Q: The target is an acyl carrier protein from Actinomycetes: MARTDDIKKYLIEQFLLETTVEDLADDYDLLANGVVDSLGLLTLVSWLETEYRLDIDALDIAPENFRTVAAIDAFLKQADAVADGTR

The starting nanobody is: QWQLVESGGGLVQAGGSLRLSCTASGRTFSTSFMGWYRQTAGNEREWVAWILSQGSAFYADSVKGRFTISRDNAKNTVYLQMNSLKPEDTAVYYCARAVFDSGTREFYLYWGQGTPVTVSS

Predicted structure:
Amino acid sequence: MARTDDIKKYLIEQFLLETTVEDLADDYDLLANGVVDSLGLLTLVSWLETEYRLDIDALDIAPENFRTVAAIDAFLKQADAVADGTR
Amino acid sequence: QWQLVESGGGLVQAGGSLRLSCTASGRTFSTSFMGWYRQTAGNEREWVAWILSQGSAFYADSVKGRFTISRDNAKNTVYLQMNSLKPEDTAVYYCARAVFDSGTREFYLYWGQGTPVTVSS
Repeated sequence: MARTDDIKKYLIEQFLLETTVEDLADDYDLLANGVVDSLGLLTLVSWLETEYRLDIDALDIAPENFRTVAAIDAFLKQADAVADGTR
Repeated sequence: QWQLVESGGGLVQAGGSLRLSCTASGRTFSTSFMGWYRQTAGNEREWVAWILSQGSAFYADSVKGRFTISRDNAKNTVYLQMNSLKPEDTAVYYCARAVFDSGTREFYLYWGQGTPVTVSS
């Protein structure tokens, strides 16, 4: 239903987390806890680009954008605003 | 056959600058994601920067604002411009190529041999 639930499902499956969508907090630190490492950043960026049709080259990307599910959702909202401007 | 060759390392005083180069062999350089890692003795390799195939770049917090990654697809070369160097930047710097495997849906890393950088205080 919420976009954050879809992001959580992907993270759990892709990074083999032992949790559920309901139990994974929006503010759980994916970087500090080693869920997403430096290579995982590329994997996640690639998935987000495909899933949400992002123009990555038009965005200002930093690792902080992917630290939490909440941060990823905020990044996608920023990306939505950029895409609306170019349509 | 598939090789990454780093150069440009050396000894530099704190506050100084170095430019590292990495030349890649292989036919898909322009579509590759490239990056730099660094390693001190007894530690795991630390990520420094990624540059995407179209030139978008992002950096570890410890180097943001001081280091710039760039690429020249015509020369199959990626660069790391390192400014305002600190003794903490002393490491062996490795070029990395990230290759996407559609079967596993994961990126895999290929490494160069490394180029040592020493920043004296």

A: Every structure here is computed, and every verdict on binding is a prediction from the modelled interface, not a measurement.

Q: Numbering each chain sequentially, what does W50→L + S56→R do in the nanobody's CDR2?

A: It gives a predicted loss. In the start, our baseline, W50 lies against target L42 and hydrogen-bonds to the backbone of target S38, while S56 bonds to target D57. Leucine's side chain cannot donate tryptophan's hydrogen bond, which may matter, but the variant has no reliable pose.

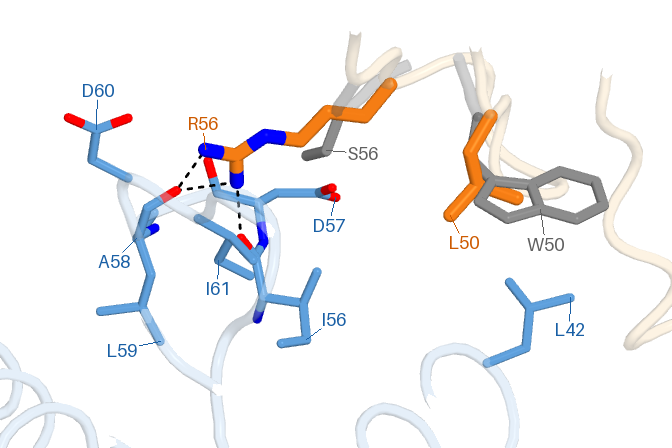
W50→L + S56→R near target L42 and D57, with old side chains gray, new ones orange and target residues blue. Dashes in these pictures mark polar contacts in a single prediction; the text counts only contacts that most of the models share.

Q: What about W50→F + F107→L?

A: This is also a predicted loss. Baseline F107, in CDR3, covers helical target residues L39, L42 and T43. Both replacements are hydrophobic but smaller, so packing may loosen, though the new contacts are uncertain.

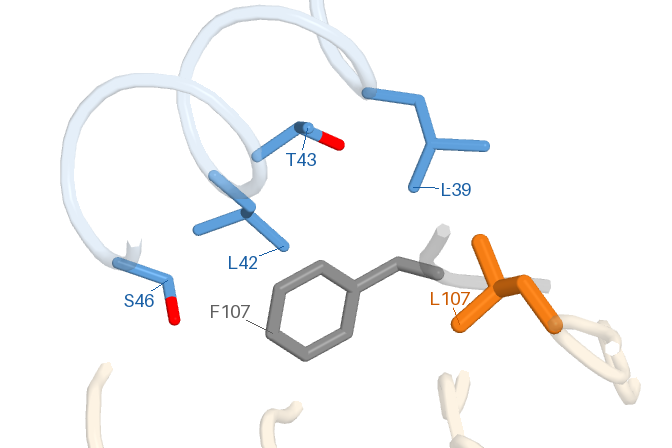
F107→L, overlaid on the baseline pose, beside target L39, L42 and T43.

Q: And F33→H + L109→F?

A: The pair brings a predicted loss. F33 in CDR1 rests on target L42, and L109 in CDR3 on target L39. Added polarity or bulk could disturb these nonpolar contacts, but no dependable pose shows which.

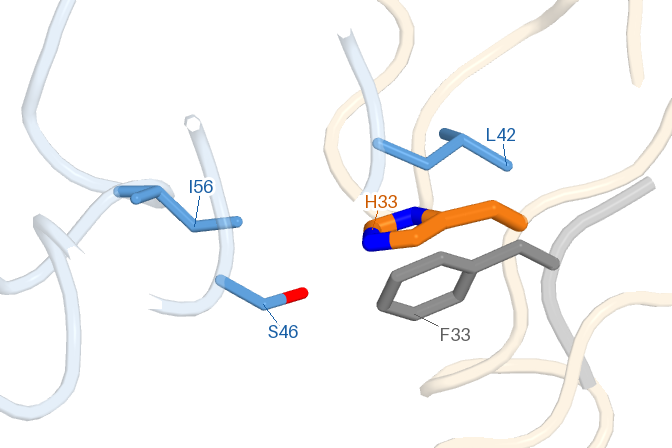
F33→H near target L42, S46 and I56.

Q: How does F58→Y + F107→L fare?

A: It comes out as a predicted loss. F58 in CDR2 sits against target L41, L42 and I61, where a hydroxyl might lack a partner. The variant's placement is unresolved, and shrinking F107 could also contribute.

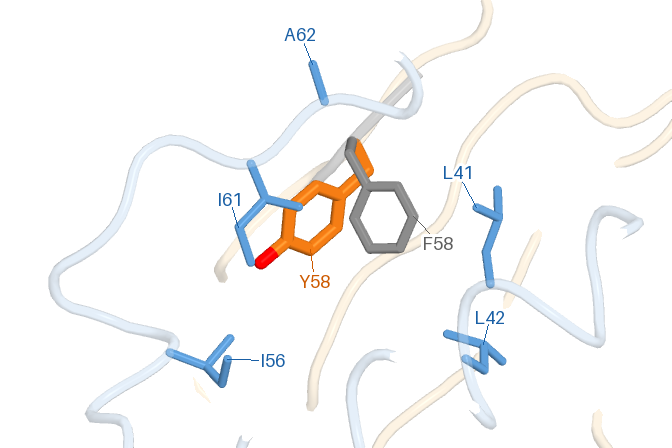
F58→Y, overlaid on the baseline pose, near target L41, L42 and I61.

Q: What if both changes are in CDR3, as in F107→L + L109→Y?

A: A predicted loss follows. Both original residues touch target L39. Moving the aromatic ring from 107 to 109 may spoil that shared fit, though the new arrangement is unclear.

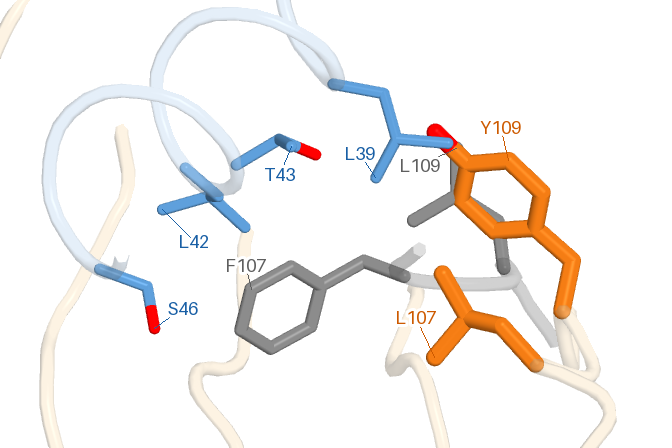
F107→L + L109→Y, overlaid on the baseline pose, around target L39 and T43.

Q: And with isoleucine, F107→I + L109→Y?

A: Again there is a predicted loss, with no trustworthy pose. Isoleucine branches nearer the backbone than leucine, but neither helps beside target L39 when paired with Y109, so the tyrosine may be a shared liability.

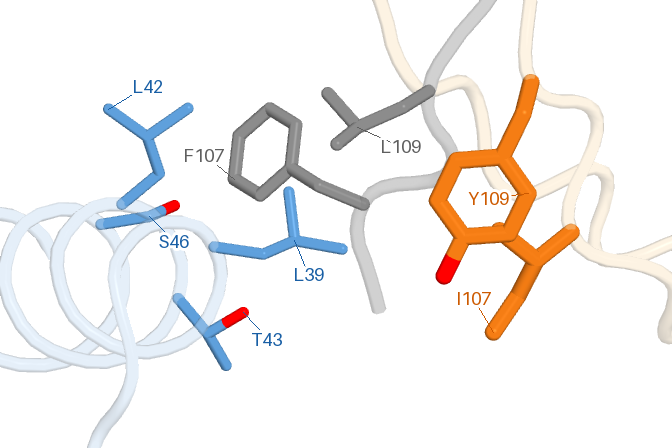
F107→I + L109→Y, overlaid on the baseline pose, near target L39 and L42.

Q: What comes of W50→F + F107→I?

A: The result is a predicted loss. Both original rings lean on target L42, so shrinking them together plausibly leaves it less covered. The replacements cannot be placed with confidence.

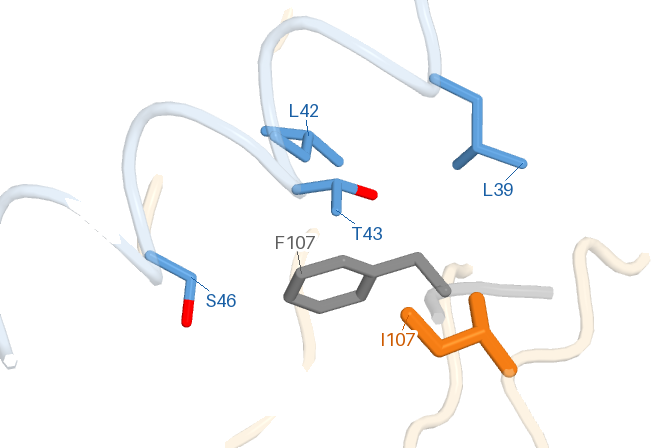
F107→I, overlaid on the baseline pose, facing target L39, L42 and T43.

Q: Elsewhere in CDR3, what about A98→Y + R105→L?

A: That variant shows a predicted loss. A98 only grazes target L42, as R105 does target Q14. With no settled pose afterward, these faint contacts do not explain the result.

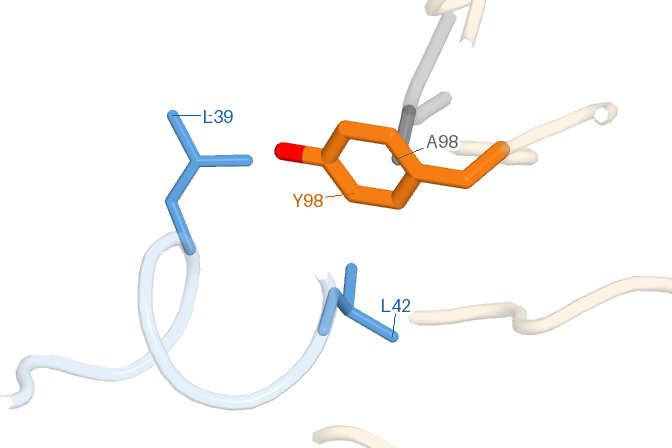
A98→Y near target L39 and L42.

Q: Back in CDR2, how does W50→V + S56→N do?

A: It yields a predicted loss. Valine cannot reproduce W50's hydrogen bond to target S38, and asparagine may meet target D57 differently from serine. Both ideas are inferences, since the pose is uncertain.

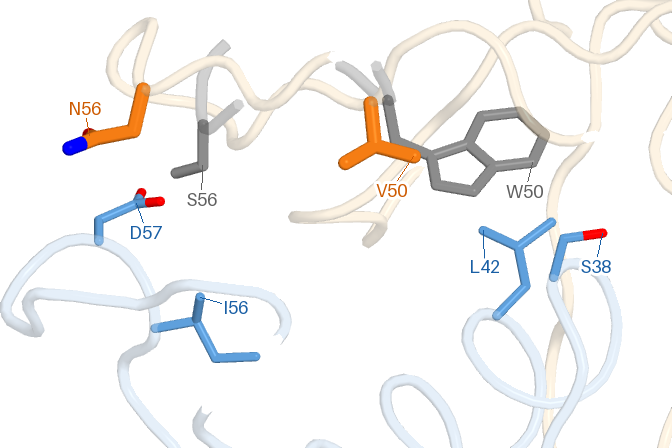
W50→V + S56→N beside target S38, L42 and D57.

Q: And W50→L + Y59→W?

A: Here too there is a predicted loss without a clear pose. Y59 in CDR2 merely brushes target P63, so a larger ring there may offer little to offset removing W50's ring from target S38 and L42.

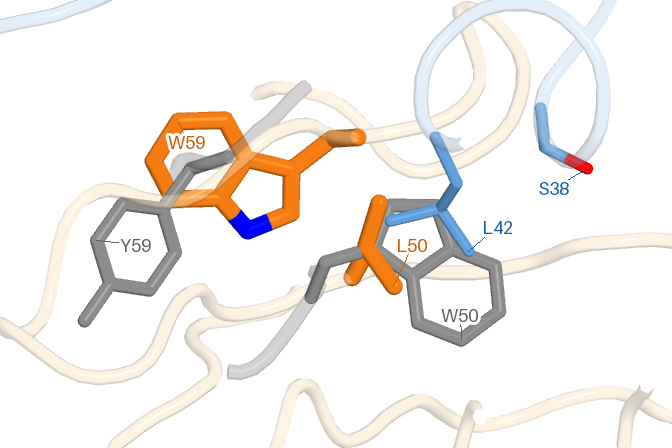
W50→L + Y59→W with target S38 and L42.

Q: What does W50→A + L109→F give?

A: It registers a predicted loss. Alanine probably leaves a gap over target L42, while phenylalanine may crowd target L39, although neither new position is reliably modelled.

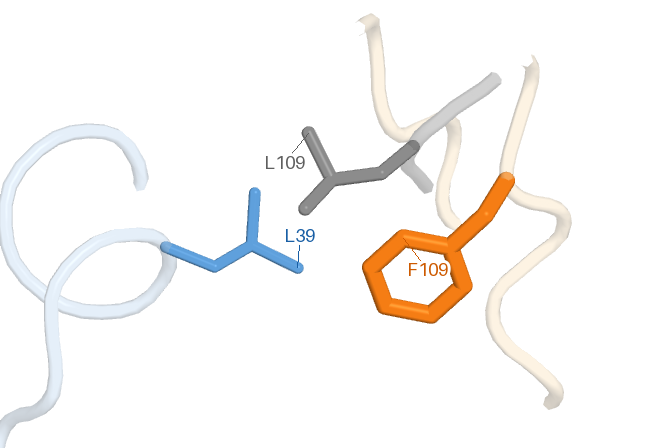
L109→F, overlaid on the baseline pose, beside target L39.

Q: How about W50→F + Q54→N?

A: This is a predicted loss, so the start remains the baseline. Phenylalanine lacks the ring NH that can bond to target S38, and asparagine shortens a CDR2 side chain resting on target D57. Either could matter, as the geometry is unresolved.

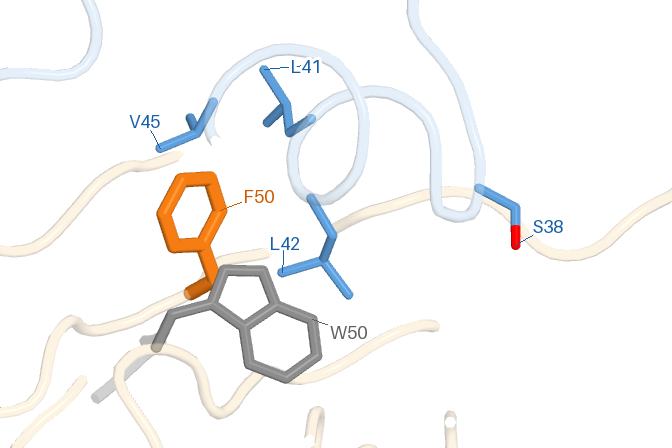
W50→F near target S38, L41, L42 and V45.

Q: What happens with E106→N + F107→L in CDR3?

A: It brings a predicted gain and becomes the baseline. L107 keeps phenylalanine's contacts with target L39, L42 and T43, and residue 106 still only skims target Q14. The pose shifts: nanobody W50, L52 and Q54 gain packing on target S38, I61 and I56, respectively, while framework Y37 leaves target S38 and framework W47 leaves target P63.

F107→L lost with other partners, so removing a negative charge near this acidic target may be what helps, but no variant isolates E106→N.

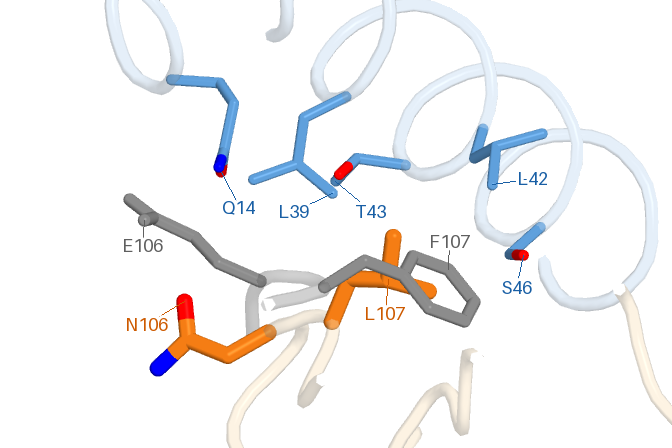
E106→N + F107→L near target Q14, L39, L42 and T43.

Q: From there, what does T31→R + F58→W do?

A: A predicted gain results, and both changes join the baseline. T31 in CDR1 has no steady partner, whereas R31 forms a salt bridge with target D57. W58 keeps F58's current contacts with target loop residues I61, A62 and P63, reaches target L41 and L42, and hydrogen-bonds to the I61 backbone. Its larger ring seems suited to spanning helix and loop, though the two changes cannot be separated.

Nanobody W50 also regains its bond to target S38, and the backbone of R105 bonds to target Y10.

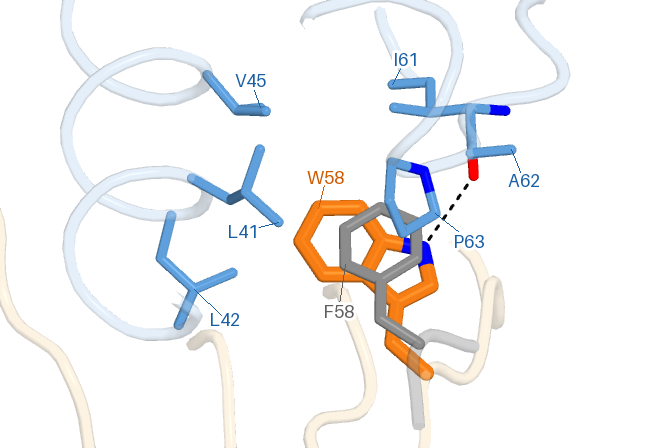
F58→W among target L41, L42, I61 and P63.

Q: What about F33→Y + L109→Y?

A: The predicted loss is large, and the baseline stays. Y33 keeps target L42 and bonds to target S46, but gives up F33's packing on target V45 and I56. Y109, like leucine, touches target L39. Elsewhere, nanobody F100 leaves target W47, and R105 loses its bond to target Y10. New polar contacts, including a salt bridge from R31 to target E49, apparently fail to compensate.

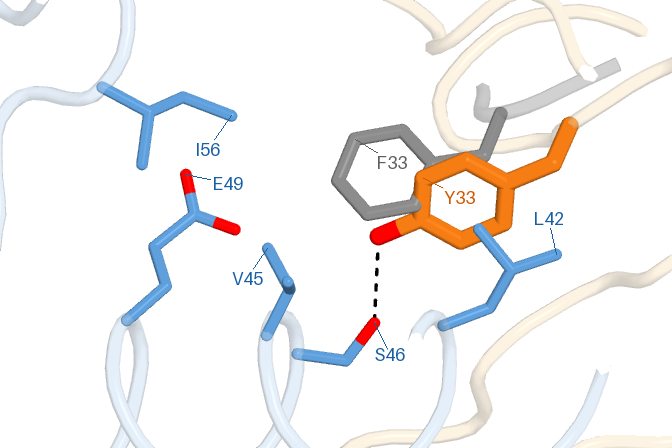
F33→Y near target L42, V45, S46 and I56.

Q: And F33→H + L107→V?

A: This pair earns a predicted gain and becomes the baseline. H33 also keeps target L42 while giving up V45 and I56, but it hydrogen-bonds to target E49. V107 retains only target T43, while nanobody A98 now meets target L42 and W58 trades target L42 for V45.

A compact polar ring may suit this border between nonpolar and acidic surface. Yet F33→H lost alongside L109→F in the starting design, so any benefit seems to depend on context.

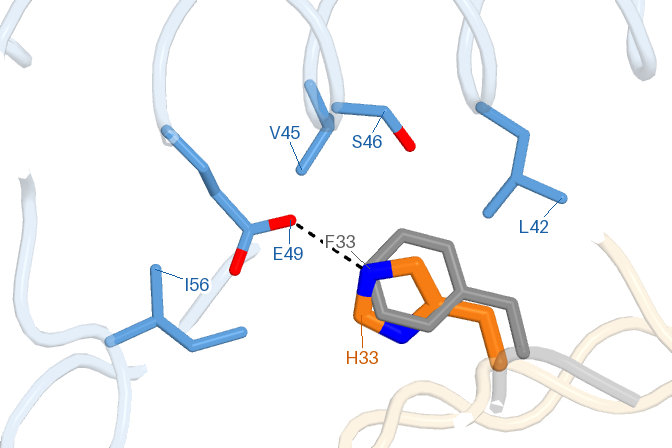
F33→H near target L42, V45 and E49.

Q: How does W50→P + S56→R fare?

A: It produces a large predicted loss and is not kept. Proline loses W50's packing and hydrogen bond at target S38 and scarcely reaches target L42. R56 still touches target I61, but bonds to the backbone of target L59 instead of I61. The pose shifts, with nanobody Q54 losing its own bond to L59 and W58 leaving target L41 and V45. Proline may also distort the strand leading into CDR2.

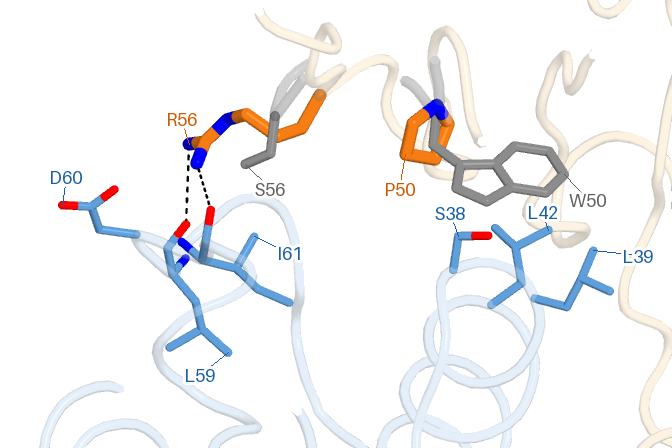
W50→P + S56→R near target S38, L42, L59 and I61.

Q: Which design is best overall?

A: The one carrying T31→R + F33→H + F58→W + E106→N + F107→V, a large predicted gain over the start with a confidently modelled interface: QWQLVESGGGLVQAGGSLRLSCTASGRTFSRSHMGWYRQTAGNEREWVAWILSQGSAWYADSVKGRFTISRDNAKNTVYLQMNSLKPEDTAVYYCARAVFDSGTRNVYLYWGQGTPVTVSS

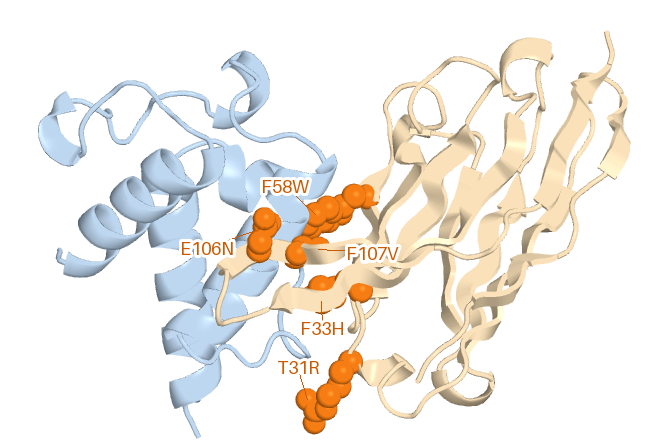
The whole final complex, with the target pale blue, the nanobody pale orange and side chains that differ from the start as orange spheres.

Q: What does this target want from a binder?

A: The predictions favor large CDR2 rings that both pack and donate hydrogen bonds to the target's backbone: W50 at target S38 and L42, and W58 between target L41 and V45 and the loop around I61. Polar Q54 and S56 add bonds to that loop's backbone.

In CDR1, they favor a positive residue at 31 near acidic surface and a compact hydrogen-bonding ring at 33 facing target E49. In CDR3, they favor modest aliphatic residues at 107 and 109 against target T43 and L39, and neutral N106, which bonds to target Q14 in the final model. F100 and R105 cover target W47.

They disfavor replacing W50 or putting an aromatic ring at 109, since every such variant shows a predicted loss. All changes come in pairs, however, so these preferences are firmer for combinations than for single residues.